A tryptophan on one of the target's helices, with tyrosine, threonine and aspartate side chains nearby, is the most distinctive residue of this binding site. The target is a SocA domain-containing antitoxin protein from a type II toxin-antitoxin system of Halobacteria, possibly just one domain of it.

Target sequence: MTHSNPQVNLEEKDMRELEEIIIEFLSKYDALYEKRIQKLVFYGEIFTAQHFGERLTNSDFMPYHHGPYSRAVTKAITNLRSNERISINPRRRGQQYTTEEEGGEISESKREWIDQIHEDSKNMGTDGLVDFAKDTWLWQNFDHEENIDFDEYIDQVVPSTQAHYRLYKEDRTPASDSRIDEVLM

The binder is a helical miniprotein of 67 residues.

Starting binder sequence: MTIKELAEKFLKEFNKDELIEEVKKMTPEEAKEFRKELYRSNSLMGAIMLEIIYQVLKEMAKEEKKQ

Modelled complex:
Amino acid sequence: MTHSNPQVNLEEKDMRELEEIIIEFLSKYDALYEKRIQKLVFYGEIFTAQHFGERLTNSDFMPYHHGPYSRAVTKAITNLRSNERISINPRRRGQQYTTEEEGGEISESKREWIDQIHEDSKNMGTDGLVDFAKDTWLWQNFDHEENIDFDEYIDQVVPSTQAHYRLYKEDRTPASDSRIDEVLM
Amino acid sequence: MTIKELAEKFLKEFNKDELIEEVKKMTPEEAKEFRKELYRSNSLMGAIMLEIIYQVLKEMAKEEKKQ
Repeated sequence: MTHSNPQVNLEEKDMRELEEIIIEFLSKYDALYEKRIQKLVFYGEIFTAQHFGERLTNSDFMPYHHGPYSRAVTKAITNLRSNERISINPRRRGQQYTTEEEGGEISESKREWIDQIHEDSKNMGTDGLVDFAKDTWLWQNFDHEENIDFDEYIDQVVPSTQAHYRLYKEDRTPASDSRIDEVLM
Repeated sequence: MTIKELAEKFLKEFNKDELIEEVKKMTPEEAKEFRKELYRSNSLMGAIMLEIIYQVLKEMAKEEKKQ
């Protein structure tokens, strides 16, 4: 019969990895609203692009009413609920998601990145994260409901990302001072 | 205050409007040093700051070329 799923343009392997990334984020918190999951993934994309020249996920984001939004993230949450890998926390107001899993099935590099994103953001409020998102180049340079082109972002906004990415890929550590100087010349 | 100390200040206590005001006062060499510190931080706030100030740094570079 039909095999169409027209609402999300993400390959199934990439959707499965996104699900594991969401589990990894959730494992670090008691519970999260979807709005916060959305912002963590979005800021994760900025983090990995700026420091490593890499995508965190292959999901698309678009400017939306309350900041950047990904239909893929919403779909991943729905999938995780359907497979009973996450649930609504009965002790929290609203639809806050929780998992009993200790972490996602993700690469060590992505686990380290998510650890840093968590440590740096855990004391920030969700409204603060939304406000910051509206000041980004990504928000300001794509029309409402237009998919954000992260390849264009890396090429146009993140200076020397390509050179920085090559340095990290070879050593899997942040670039040395001398390599940073070379890249920024 | 050195550029390194200024970057460390914003990394610890972020203020968007103040950040933009300080970046606008920088020479190109100071802005390069400031960006170096943000890259070195390997932090989410550093990445957010780099993204936020991108347009300010571009406009400063355009204005300098007009002179």

Every structure and every effect on binding here is a computed estimate, and none has been measured. Each step makes one or more substitutions in the baseline, meaning the best design so far, and is compared with it.

## Step 1: Glu51Asp

What happens when the binder's Glu51, in helix 4, is shortened to aspartate? Predicted affinity is higher, and Glu51Asp enters the baseline.

The glutamate rests against the target's Ile46, Thr136, Trp137 and Tyr153, with hydrogen bonds to Tyr153 and to the backbone of Trp137 and Leu138. Aspartate gives up Ile46 and the Leu138 bond but keeps the rest, while the binder's Asn42 leaves the target's Pro174. Lost contacts do not explain a gain. Perhaps the shorter, less flexible side chain places its carboxylate against the Trp137 backbone with less strain.

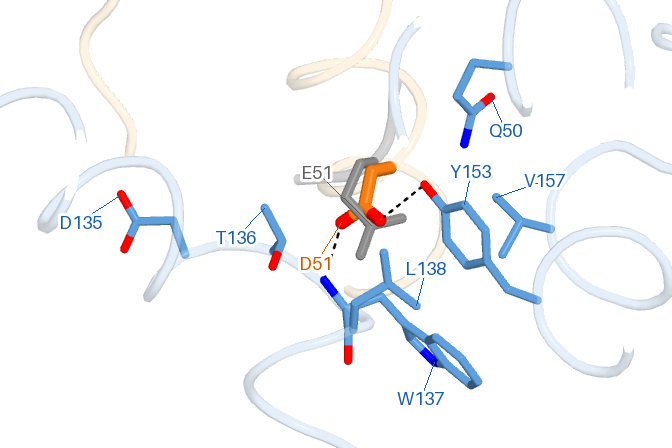
Glu51Asp beside the target's Thr136, Trp137, Leu138 and Tyr153, with the old side chain in gray, the new one in orange and target residues in blue. Dashes in these pictures mark polar contacts in a single prediction; only those that persist from model to model count as bonds in the text.

## Step 2: Leu44Lys

How does the binder fare with lysine in place of Leu44, at the start of helix 4? Computed binding goes down sharply, and the leucine stays.

Leu44 nestles against the target's Tyr43, Phe47 and Asp120, and a backbone hydrogen bond also links it to Asp120. The lysine variant cannot be placed reliably on the target. Although Asp120 might seem a natural partner for a positive charge, the aromatic surroundings probably call for a nonpolar side chain.

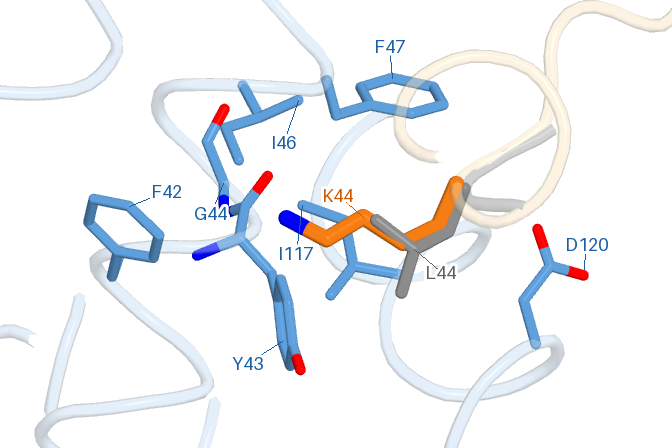
Leu44Lys laid onto the baseline pose, near the target's Tyr43, Phe47 and Asp120.

## Step 3: Asn42Glu

What does Asn42Glu do in the binder's loop before helix 4? Predicted affinity is about the same, so the baseline keeps asparagine.

Both side chains only graze the target's Phe47, His51, Phe52 and Gln116. With so little engagement, the added length and negative charge seem to have little to act on.

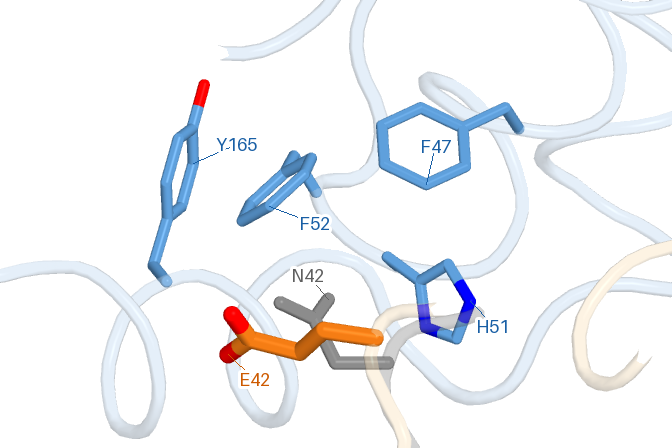
Asn42Glu near the target's Phe47, His51 and Phe52.

## Step 4: Asp51Trp, Gln55Leu and Lys58Met

What follows when Asp51Trp, Gln55Leu and Lys58Met make one face of the binder's helix 4 nonpolar? The variant is far inferior by the score and is dropped.

In the baseline, Asp51 bonds to the target's Tyr153 and Trp137 backbone, Gln55 leans on Trp137, and Lys58 brushes Gln156. The variant has no dependable pose. A bulky indole cannot accept the hydrogen bonds that the carboxylate does, which makes Asp51Trp a likely cause, but the three effects cannot be separated.

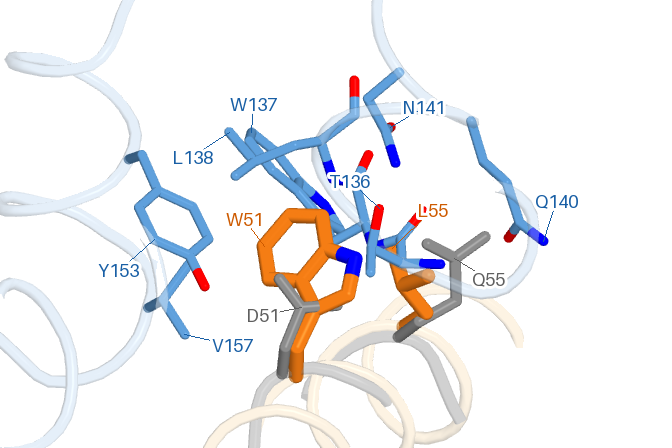
Asp51Trp and Gln55Leu laid onto the baseline pose, near the target's Trp137, Gln140 and Tyr153.

## Step 5: Ala31Lys, Lys32Arg and Lys58Glu

What comes of combining Ala31Lys and Lys32Arg in the binder's helix 3 with Lys58Glu in helix 4? Computed binding goes up, and all three are carried forward.

Lys32 touches the target's Leu184, and arginine, with its broad guanidinium group, reaches Met185 as well. Position 31 has no lasting contact before or after, and position 58 loses its faint touch on Gln156. Elsewhere, the binder's Gln55 gains a hydrogen bond to the Asp135 backbone, while its Leu44 and Ile52 part from Phe47 and Asp135 respectively. Wider contact with the target's C-terminus may help, though no one substitution can take the credit.

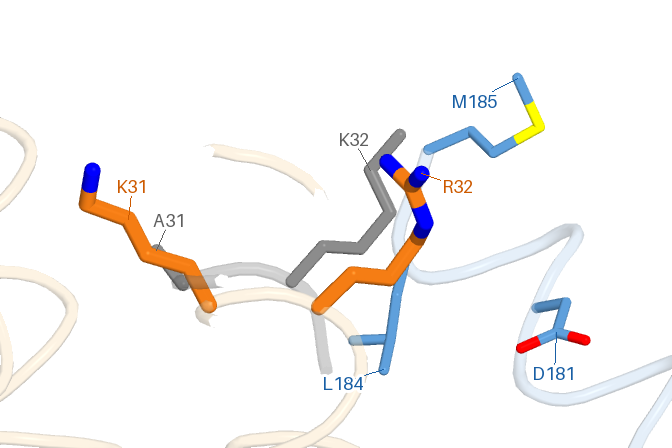
Lys32Arg and Ala31Lys near the target's Asp181, Leu184 and Met185.

## Step 6: Phe14Tyr

What is the effect of a hydroxyl on the binder's loop residue 14, through Phe14Tyr? Predicted affinity is lower, and phenylalanine remains.

Either ring lies against the target's Phe132. In the variant, the binder's Ile48 picks up Phe132, Ile52 picks up Asp135, and Gln55 trades its bond to the Asp135 backbone for one to Gln140. These changes offer no clear reason for the decline. The hydroxyl finds no hydrogen bond on the target, so it may lose water without compensation.

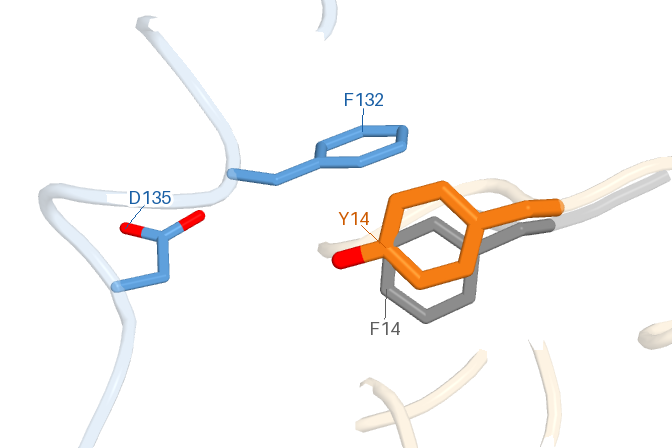
Phe14Tyr beside the target's Phe132 and Asp135.

## Step 7: Gln55Phe

How does an aromatic ring do at the binder's Gln55, in helix 4? Gln55Phe is level with the baseline by the score and is not adopted.

Glutamine touches the target's Trp137 and bonds to the Asp135 backbone. Phenylalanine cannot make that bond, but lies against both Trp137 and Gln140. The binder also shifts, gaining contacts that include Phe47 and Gln162 while its Lys36 loses a salt bridge to the target's Asp181. The gains and losses plausibly cancel.

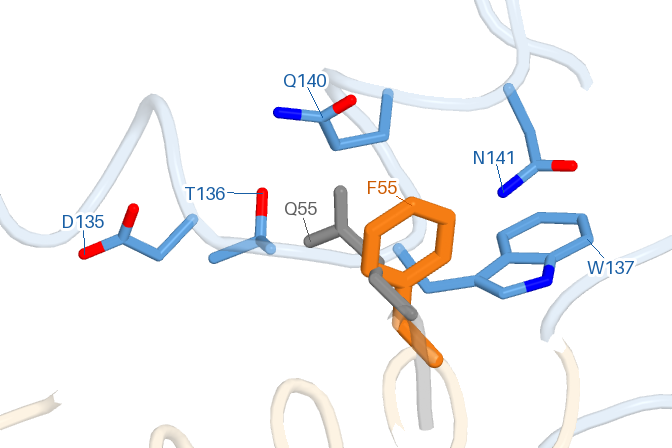
Gln55Phe near the target's Asp135, Trp137 and Gln140.

## Step 8: Lys16Asn, Tyr39Arg and Gly46Pro

What do Lys16Asn, Tyr39Arg and Gly46Pro, in the binder's helices 2, 3 and 4, do together? Computed binding goes down steeply, and none is kept.

Beforehand, Lys16 forms a salt bridge with the target's Asp135, Tyr39 rests on Leu184, and Gly46 has no regular partner. Afterwards the prediction settles on no trustworthy arrangement. Proline could distort helix 4, and arginine puts a charge where a ring met a leucine, but the blame cannot be assigned.

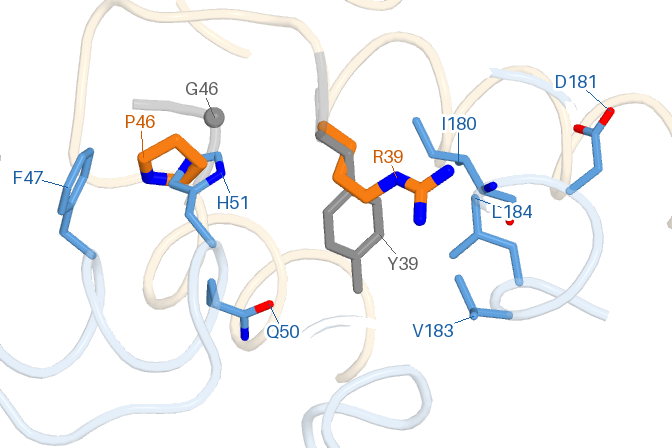
Tyr39Arg and Gly46Pro laid onto the baseline pose, near the target's Phe47, Gln50, His51 and Leu184.

## Step 9: Lys16Tyr

What happens when the binder's Lys16, in helix 2, becomes tyrosine? The variant is superior by the score, and Lys16Tyr joins the baseline.

Tyrosine stays against the target's Asp135 but gives up the salt bridge. Helix 3 changes partners too. The binder's Pro28 now meets the target's Met185, and Lys31 touches Leu184 and bonds to its backbone, while Lys36 leaves Ile180 and Asp181 and Tyr39 leaves Leu184. Exposed salt bridges are often worth little, and the benefit may come indirectly from this new seating of helix 3.

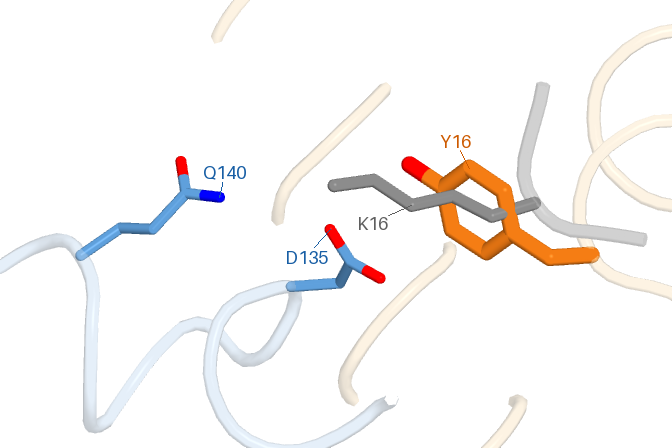
Lys16Tyr near the target's Asp135 and Gln140.

## Step 10: Ile48Val

What does trimming the binder's Ile48 to valine do in helix 4? Computed binding is essentially unchanged, and the baseline retains isoleucine.

Isoleucine spans the target's Tyr43 and Phe132, whereas valine, one carbon smaller, reaches only Tyr43. The binder's Tyr39 also loses touch with the target's Tyr165. The smaller branched side chain seems sufficient, perhaps because the binder's Phe14 and Met45 still cover Phe132.

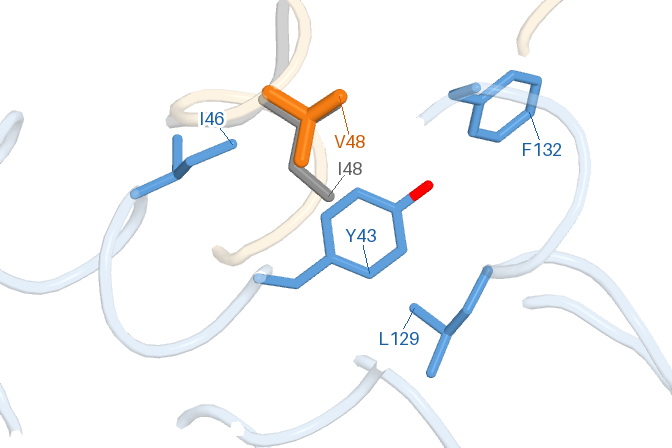
Ile48Val between the target's Tyr43 and Phe132.

## Step 11: Pro28Ile, Arg35Tyr and Met45Val

How does the binder respond to Pro28Ile and Arg35Tyr in helix 3, with Met45Val in helix 4? Predicted affinity is much lower, so the baseline stands.

Ile28 lacks the proline's contact with the target's Met185. Tyr35 lies against Thr161, where the arginine lay against Leu184. Val45 keeps Met124 but falls short of Phe132, which methionine reached. The binder's Lys31 also loses its bond to the Leu184 backbone, and Tyr39 leaves Gln50 and Pro159. A looser hold on the target's C-terminus is a reasonable explanation, though each substitution's share is unknown.

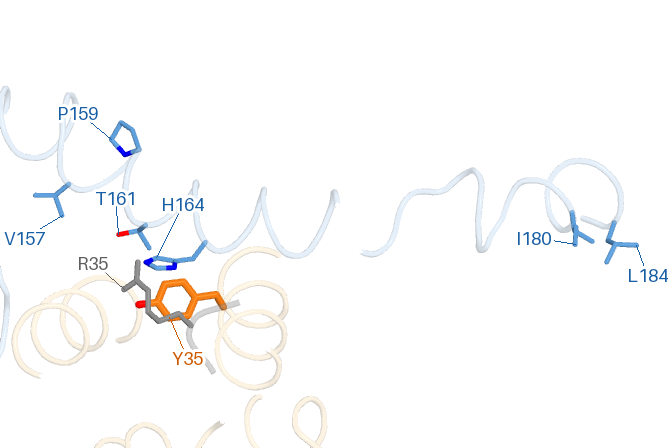
Arg35Tyr among the target's Pro159, Thr161 and Leu184.

## Step 12: Tyr16Lys, Tyr39Phe and Arg40Lys

What results from Tyr16Lys in the binder's helix 2, together with Tyr39Phe and Arg40Lys in helix 3? The variant is inferior by the score and is set aside.

Lys16 restores the salt bridge to the target's Asp135. Tyr39 had bonded to Gln50 and touched Pro159 and Tyr165, whereas Phe39, lacking the hydroxyl, sits by His51, His164 and Ile180, with a backbone bond to His51. Position 40 switches its salt bridge from Asp171 to Asp177. The binder shifts, and Pro28 and Lys31 release Met185 and Leu184. This fits a reversal of step 9, but the other two substitutions may contribute.

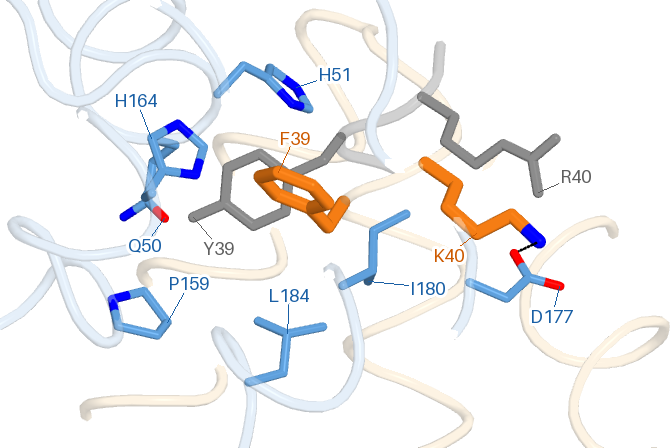
Tyr39Phe and Arg40Lys near the target's Gln50, His51, Asp177 and Ile180.

## Step 13: Leu44Glu

How does a negative charge fare at the binder's Leu44, in helix 4? With Leu44Glu, computed binding goes down a long way, and leucine is retained.

In this baseline the leucine touches the target's Tyr43, Phe47, Asp120 and Ser121. The glutamate variant, like the lysine one, yields no credible pose. Repulsion from Asp120 may add to the cost, but since both charges do badly, the likelier shared cause is the loss of nonpolar packing against the rings.

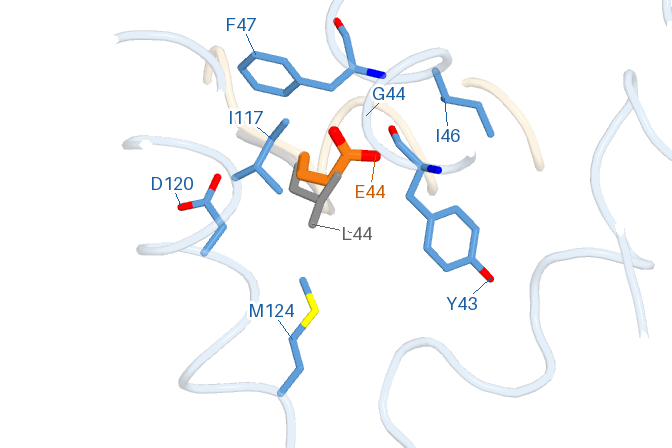
Leu44Glu laid onto the baseline pose, near the target's Tyr43, Phe47 and Asp120.

## Step 14: Asp51Glu

What happens if the binder's Asp51 returns to glutamate in the current helix 4? Predicted affinity is far lower, and aspartate stays.

Glutamate still touches the target's Thr136, Trp137 and Tyr153 and bonds to the Trp137 backbone, but the hydrogen bond to Tyr153 is gone. The binder shifts, so that Lys36 and Arg40 pair with the target's Asp181 and Asp177 while Pro28 and Lys31 lose the C-terminus. Together with step 1, this suggests that the extra methylene makes the side chain too long for the best fit.

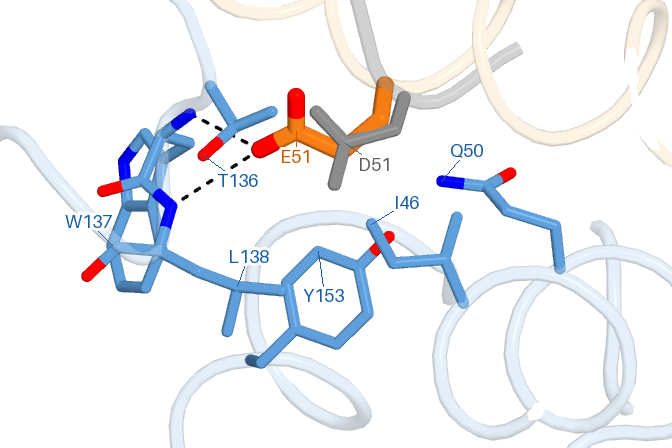
Asp51Glu beside the target's Thr136, Trp137 and Tyr153.

## Step 15: Tyr54Phe

What does removing the hydroxyl from the binder's Tyr54, in helix 4, do? Tyr54Phe is markedly inferior by the score and is not carried forward.

Tyrosine fits among the target's Trp137, Val157, Ile180 and Val183 and bonds to the Gln156 backbone. Phenylalanine keeps only Trp137 and Val157, and the binder's Pro28 and Lys31 again lose Met185 and Leu184. The hydroxyl probably fixes the ring where it can also meet the target's last helix.

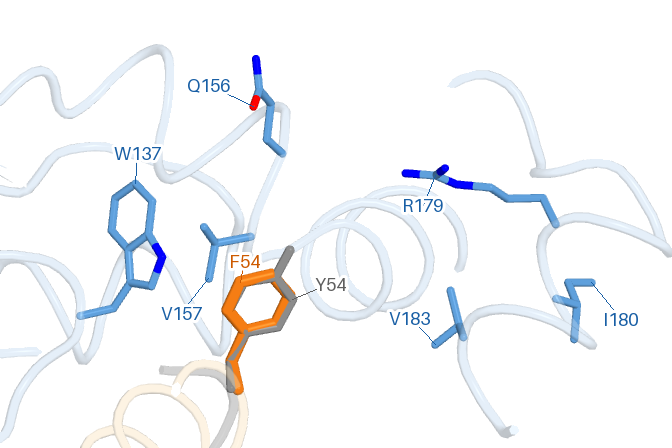
Tyr54Phe among the target's Trp137, Gln156, Val157, Ile180 and Val183.

## What this target wants

The best design overall is the one from step 9, carrying Lys16Tyr, Ala31Lys, Lys32Arg, Glu51Asp and Lys58Glu. Its predicted affinity is much higher than that of the starting binder, and its interface is modelled with confidence.

Final binder sequence: MTIKELAEKFLKEFNYDELIEEVKKMTPEEKREFRKELYRSNSLMGAIMLDIIYQVLEEMAKEEKKQ

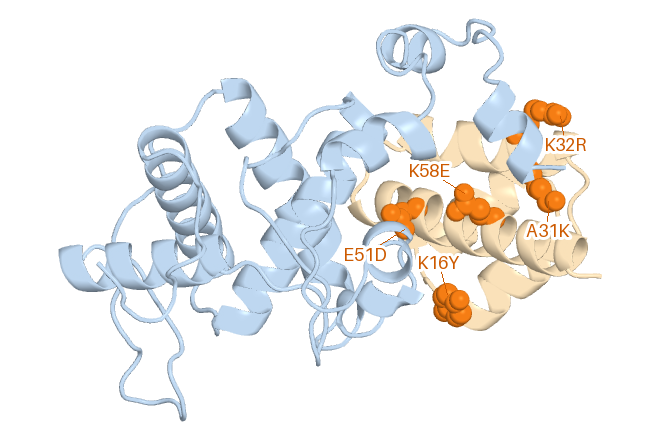
The whole final complex, with the target in pale blue, the binder in pale orange and side chains that differ from the start as orange spheres.

The predictions favor an interface built around the binder's helix 4. Position 44 wants a nonpolar side chain such as leucine against the target's Tyr43 and Phe47. Position 51 wants the short carboxylate of aspartate, bonded to Tyr153 and the Trp137 backbone. Position 54 wants tyrosine, with its ring on Trp137 and its hydroxyl available to the Gln156 backbone.

Around that core, the predictions prefer phenylalanine at binder position 14, against the target's Phe132, and tyrosine at 16, against Asp135. They also appear to favor helix 3 seated on the target's Leu184 and Met185 through Pro28, Lys31, Arg32 and Arg35, although these residues are never varied alone. Binder positions 42, 48 and 55 tolerate the one alternative tried singly at each.

The changes to avoid are a charge at 44, a longer side chain at 51, a missing hydroxyl at 54 and an added one at 14. Extra salt bridges are no guarantee of higher predicted affinity, since they also appear in inferior variants that lose their hold on the target's C-terminus.